# Mutations in a minibinder against a TlpA family reductase

The target is a TlpA family protein disulfide reductase from Actinomycetes.

Target sequence: MSDARGRRATARGPLAGITVPCLGAPGTVDLAAALAGRPALLNVWASWCTPCREEIPVLNAYAELPDAVPVVGIDVRDDATSALGLLADLDTRYPSVVDTRGTLWAALQVPNAIPASYVLRPDGSIRRVASPMVFTDPGEVARTVQRYLAEP

Starting minibinder: DDDRDDRDLARLRRFKRYAKKYRRFFRRFRRRYDPDDPFAKLMAAQVLQFRRAVRRAFNDFRRRFRRR

Co-folded model of the target and the binder:
Amino acid sequence: MSDARGRRATARGPLAGITVPCLGAPGTVDLAAALAGRPALLNVWASWCTPCREEIPVLNAYAELPDAVPVVGIDVRDDATSALGLLADLDTRYPSVVDTRGTLWAALQVPNAIPASYVLRPDGSIRRVASPMVFTDPGEVARTVQRYLAEP
Amino acid sequence: DDDRDDRDLARLRRFKRYAKKYRRFFRRFRRRYDPDDPFAKLMAAQVLQFRRAVRRAFNDFRRRFRRR
């Protein structure tokens, strides 16, 4: 936690003040605080979601690029054992949190269909990725993230 | 029963393999981040989450059977 300037910078945005469980552990995390002041890509997924399972390897490859922003998965409406199994099967290398109570779902206004991706901007504002609906290439992820970060 | 125990053991082994691979990746990847970087801490916590999940699954398995 930085000084008073850092605290003021992180007080804004739809995720401010929301805490969620870590996947597979009893602890909780304030995701907005953990990512405060920096861009990020948030990806809503579930182990039973076939397009999510196809997309995760693409996000893995993106996350390893030198200029990648932090990637965080948000596991929704899922069984914890199944979710951990999928991450292990896909050798997922970016972290996930669990939206057990649906608070991130509500704050992000997640559409009826998943996966859904969001660009978190350094000021705490969020943009839902409208296109593509499912990423198929890490270069596509990179271009999409930069597009939403460049918006006014 | 025995089928449930086999599934639990297979899951335990799978999680151990993944935790090992992820820790190896994290050691290489964290050089991109300050050690105090909150995202690097979140990645490190995922290693601990899987190690805790492995430990919990093993303890649950032992408790279900009286050990002998």

Every structure and binding outcome described here comes from prediction, and none was measured.

## 1. Pro38Tyr

Pro38Tyr was predicted to be deleterious relative to the starting design, which remained the reference, the best design so far. At the start of binder helix 2, Pro38 had rested against target Ala34, whereas the variant could not be placed reliably on the target. A compact ring may suit this spot better than a long aromatic group, and proline also fits well at the beginning of a helix.

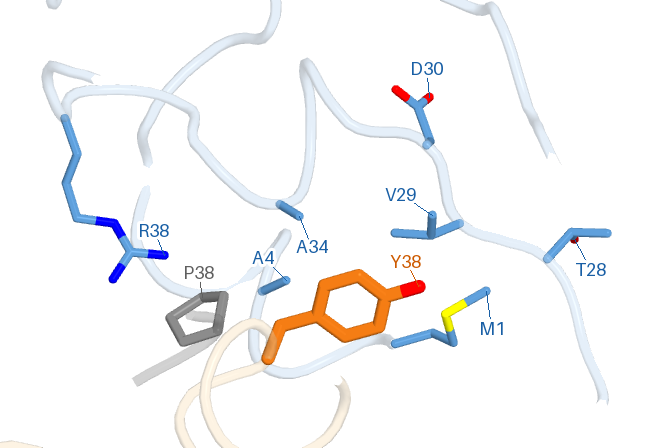
Pro38Tyr near target Ala34 and Arg38, with the old side chain in gray, the new one in orange and target residues in blue. Only one of the repeated predictions is pictured each time, with dashes for its possible hydrogen bonds; only those that persist from model to model count as bonds in the text.

## 2. Ala45Arg

The modelled interface improved with Ala45Arg, and this variant became the reference. Ala45, in helix 2, had made no consistent contact, but arginine reached Cys22 in a target loop. Binder Arg52 also gained target Ala25, while binder Gln46 lost its packing against Pro95. Arginine's long aliphatic stem probably helped by spanning a gap that a methyl group could not.

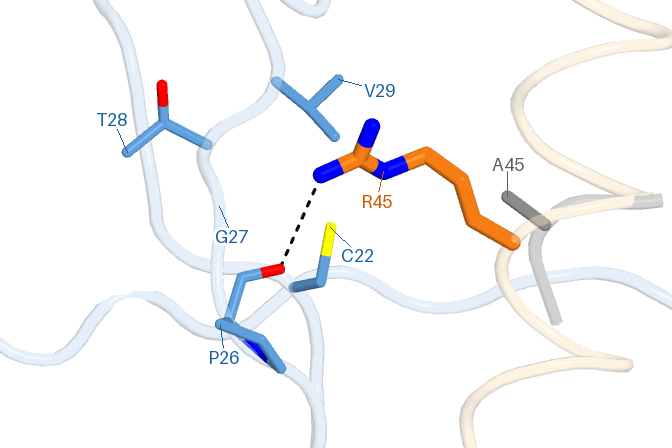
Ala45Arg beside target Cys22, Pro26 and Thr28.

## 3. Gln46Phe

Gln46Phe gave a poorer predicted binder and was dropped. Gln46, in helix 2, had hydrogen-bonded to the backbone of Ser96 in a target strand. Phenylalanine lay against Pro95 and Ser96 but had no polar group to offer, suggesting that extra packing did not make up for the lost bond.

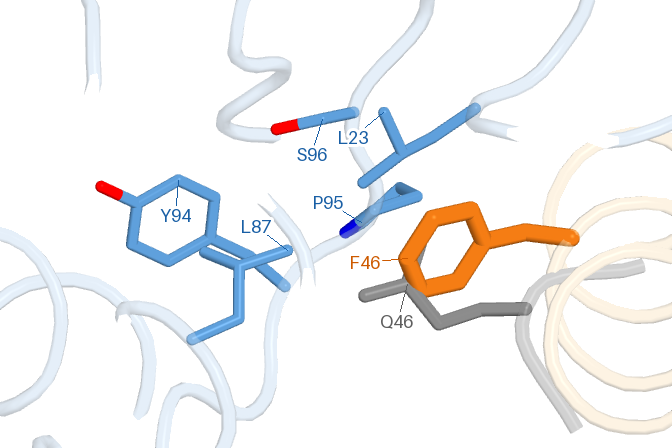
Gln46Phe with target Tyr94, Pro95 and Ser96.

## 4. Phe15Leu

With Phe15Leu the modelled interface deteriorated, so phenylalanine stayed. Its ring, on binder helix 1, had covered Leu84 and Gly85 of a target helix, and the variant had no dependable binding mode. Glycine leaves a flat patch on a helix, which an aromatic face probably covers better than branched leucine.

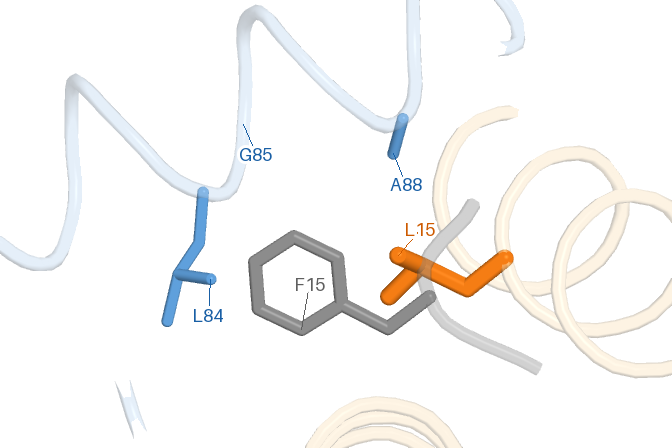
Phe15Leu opposite target Leu84, Gly85 and Ala88.

## 5. Phe25Met

Phe25Met was predicted to be strongly deleterious and was not kept. Phe25, further along helix 1, had leaned on target Glu64 and Arg93; with methionine, the binder's position became uncertain. A rigid ring may support these long, charged side chains better than a flexible thioether does.

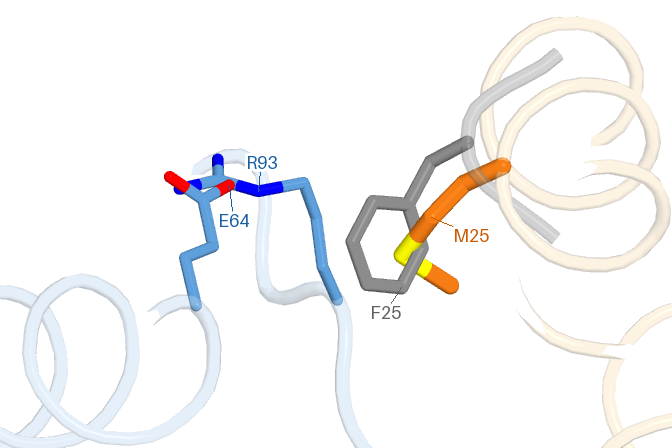
Phe25Met next to target Glu64 and Arg93.

## 6. Ala53Val

Ala53Val produced a much poorer predicted binder, leaving the reference unchanged. Ala53, in helix 2, had only grazed target Leu84, and no trustworthy complex emerged with valine. Its branched side chain may have crowded the site, and valine is also less favorable than alanine in a helix.

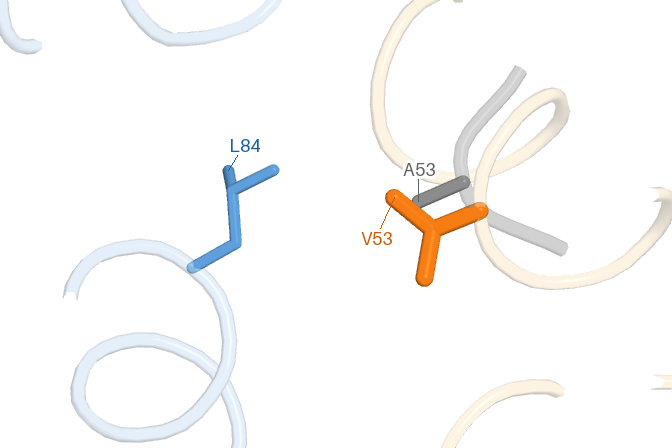
Ala53Val facing target Leu84.

## 7. Ala53Leu

Ala53Leu was also predicted to be deleterious and was set aside. Leucine turned alanine's marginal touch into packing on target Leu84. Elsewhere, binder Lys21 formed a salt bridge with target Asp91, and binder Gln46 regained Pro95. These gains did not explain the outcome, although the loss with both substitutions suggested that added bulk was unwelcome here.

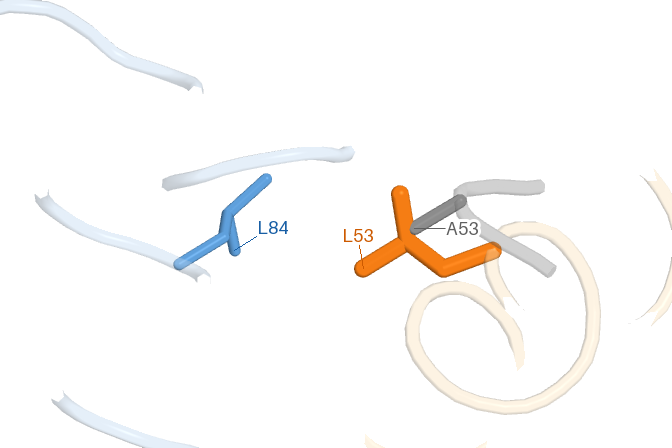
Ala53Leu facing target Leu84.

## 8. Arg52Met

Arg52Met was predicted to be neutral, and the reference kept its arginine. At this helix 2 position, both side chains lay against Ala25 and Pro26 of the target loop. Binder Arg14 additionally packed on target Asp89 in the variant. The contact at position 52 therefore seemed to rely on a long nonpolar stem more than on charge.

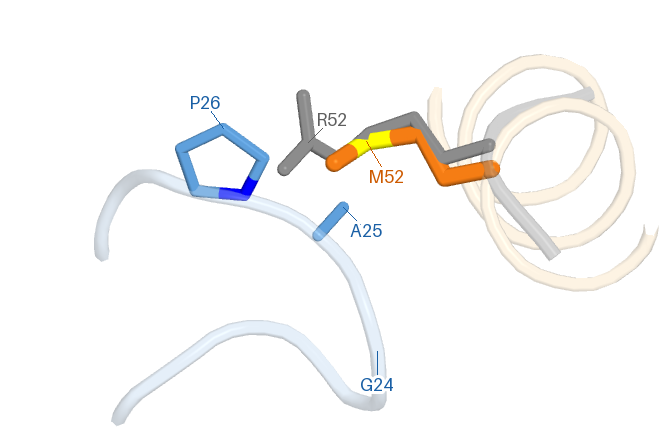
Arg52Met alongside target Gly24, Ala25 and Pro26.

## 9. Leu42Arg

The modelled interface deteriorated sharply with Leu42Arg, which was discarded. Leu42, in helix 2, had nestled among target Val29, Val72 and Pro95, and the variant found no convincing placement. Burying a charge in this hydrophobic cluster was the likely cost.

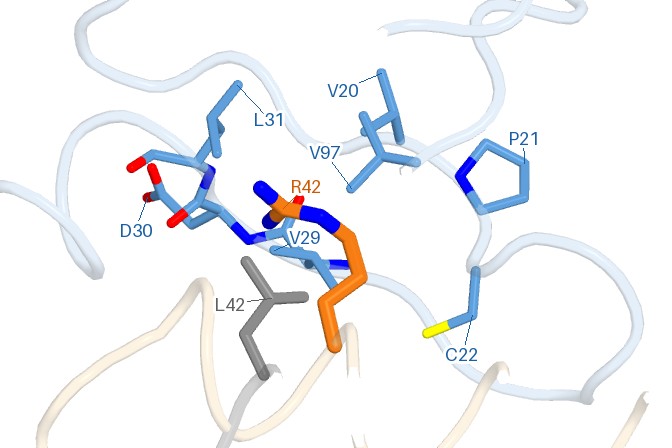
Leu42Arg, with the variant overlaid on the earlier design's pose, near target Cys22, Val29, Leu31 and Val97.

## 10. Leu42Met

Leu42Met left predicted binding essentially unchanged and was not adopted. Methionine kept leucine's contacts with target Val72 and Pro95 and exchanged Val29 for Leu31. Binder Arg14 gained packing on Asp89 and binder Lys21 a salt bridge to Asp91, while binder Tyr18 and Arg52 lost Leu87 and Ala25, respectively. Together with the arginine variant, this suggested that the site needed a nonpolar residue but allowed some freedom of shape.

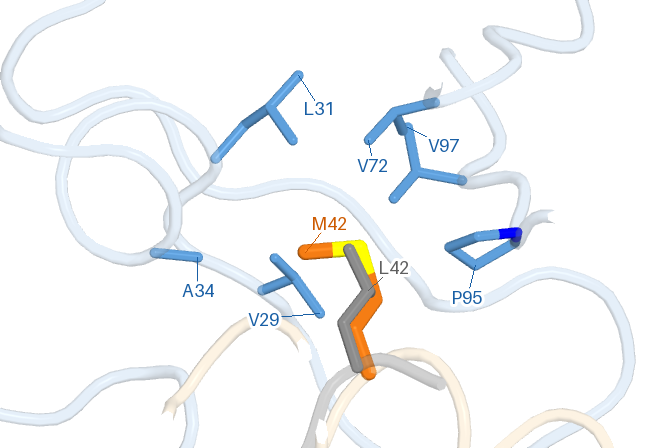
Leu42Met among target Val29, Leu31, Val72 and Pro95.

## 11. Phe39Leu

Phe39Leu was a far poorer predicted binder and was rejected. Near the start of helix 2, Phe39 had spanned target Leu35, Pro70, Val72 and Pro95. With leucine, the complex could not be modelled with confidence. Hydrophobicity alone appeared insufficient, perhaps because the smaller side chain could not fill this broad pocket.

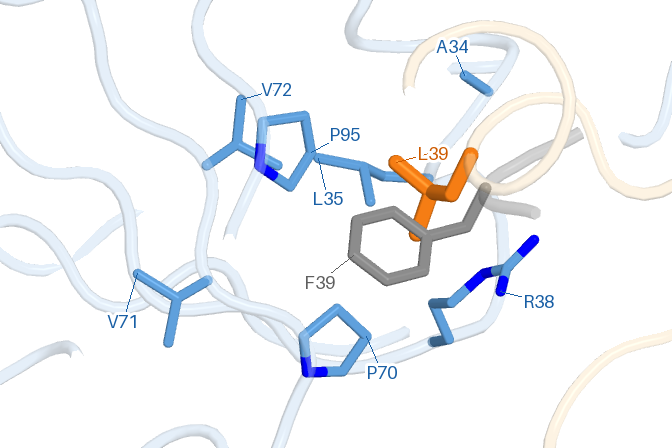
Phe39Leu surrounded by target Leu35, Pro70, Val72 and Pro95.

## 12. Ala19Leu

Ala19Leu was predicted to be beneficial and joined Ala45Arg in the new reference. Neither residue at this helix 1 position touched the target consistently, and the only gain was packing of binder Arg14 on target Asp89. That contact had also appeared in neutral variants, so it offered little explanation. Leucine may instead have improved packing within the binder.

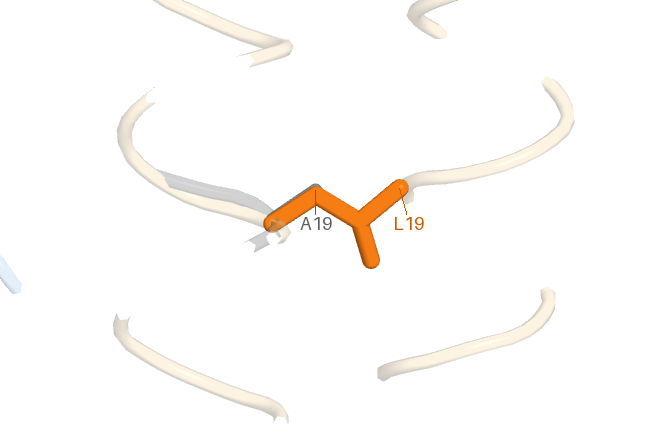
Ala19Leu, with no target residue close enough to be drawn.

## 13. Gln46Phe

On the updated reference, Gln46Phe was predicted to be strongly deleterious and was again dropped. Glutamine had now been hydrogen-bonding to the backbone of both target Tyr94 and Ser96. Phenylalanine replaced these bonds with packing on Leu87, Tyr94 and Pro95, while binder Phe15 lost Gly85 and binder Phe39 and Leu42 both lost Val72. The ring probably left backbone groups unsatisfied and may also have displaced neighboring hydrophobic contacts.

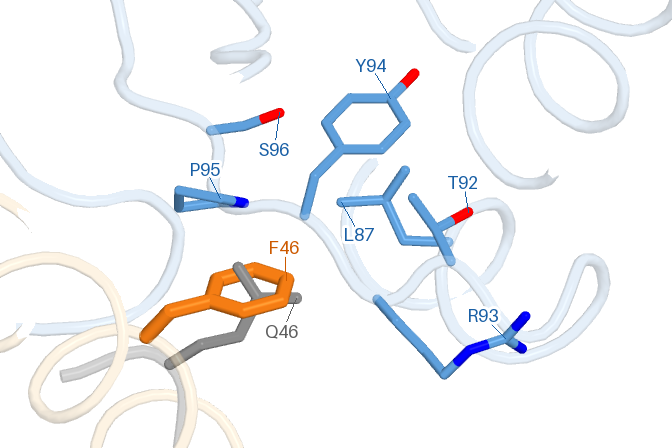
Gln46Phe with target Leu87, Tyr94, Pro95 and Ser96.

## 14. Ala53Val

The modelled interface deteriorated when Ala53Val was made on this reference, and alanine was retained. Where alanine had merely brushed target Leu84, valine pressed against both Leu84 and Gly24. However, binder Arg52 lost Ala25, and binder Arg32 lost its hydrogen bond to the Glu64 backbone. As with the earlier substitutions here, a larger side chain may have disturbed how helix 2 sat on the target.

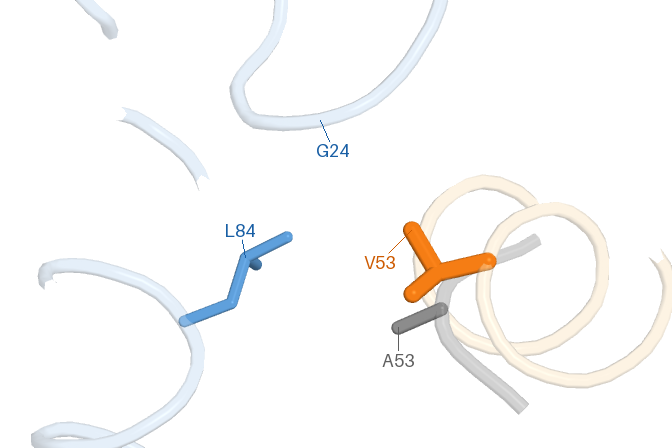
Ala53Val with target Gly24 and Leu84.

## 15. Arg14Phe

Arg14Phe made a much poorer predicted binder and was not carried forward. Arg14, in helix 1, had packed against Ala88 and Asp89 of the target helix and formed a salt bridge with Asp89. The variant had no well-defined binding mode, so its contacts could not show whether the lost charge or the rigid ring was responsible.

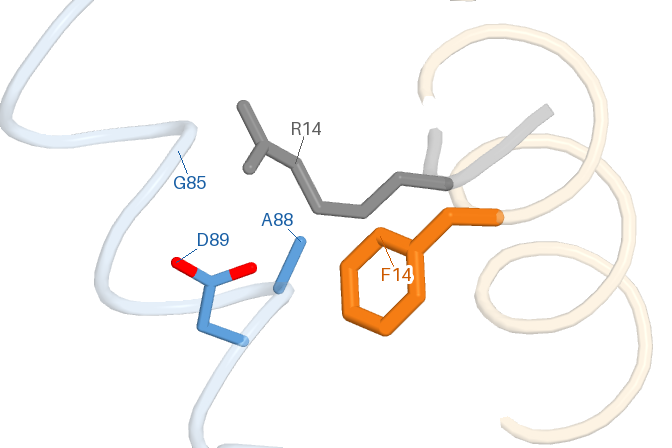
Arg14Phe opposite target Gly85, Ala88 and Asp89.

## 16. Arg14Leu

The modelled interface improved greatly with Arg14Leu, which became the reference. Leucine gave up target Asp89 and kept only the packing on Ala88. Binder Arg11, Pro38 and Arg45 picked up contacts with target Thr81, Arg8 and Cys22, respectively. Meanwhile, binder Phe25 and Arg32 lost Glu64, and binder Gln46 lost its bond to Ser96.

The salt bridge was thus dispensable, which pointed to shape as phenylalanine's problem. Leucine probably fitted against the small Ala88 side chain better than either a long charged residue or a bulky ring.

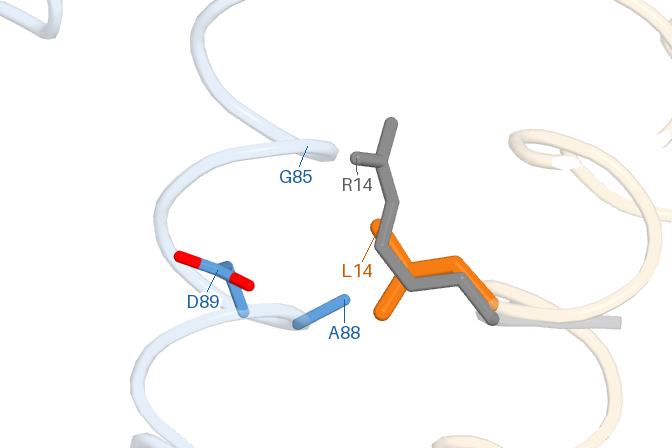
Arg14Leu opposite target Gly85, Ala88 and Asp89.

## What the predictions favor

The best design, Arg14Leu/Ala19Leu/Ala45Arg, was a far better predicted binder than the starting design, with a confidently modelled interface.

Final minibinder: DDDRDDRDLARLRLFKRYLKKYRRFFRRFRRRYDPDDPFAKLMARQVLQFRRAVRRAFNDFRRRFRRR

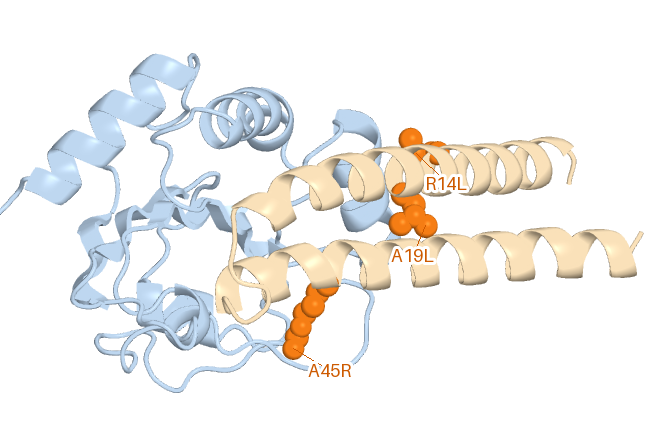
The final complex, with the target in pale blue, the binder in pale orange and the side chains that differ from the start as orange spheres.

On binder helix 1, the predictions favor leucine at 14 against target Ala88, phenylalanine at 15 over Leu84, Gly85 and Ala88, and phenylalanine at 25 against Arg93. Leucine is also preferred at 19, although it made no lasting target contact.

On helix 2, they favor proline at 38, and phenylalanine at 39 with leucine or methionine at 42 for the hydrophobic patch around target Val72 and Pro95. Position 46 suits glutamine, which can hydrogen-bond to the target backbone, at Thr92 in the final model. Arginine at 45 and arginine or methionine at 52 provide the reach for the target loop around Cys22, Ala25 and Pro26. Binder Tyr18, Tyr22, Asp37, Gln49 and Phe50 also contributed contacts but were never varied.

The predictions argue against a charge at 42, phenylalanine at 14 or 46, tyrosine at 38, enlarging Ala53, and replacing the rings at 15, 25 and 39 with nonaromatic side chains.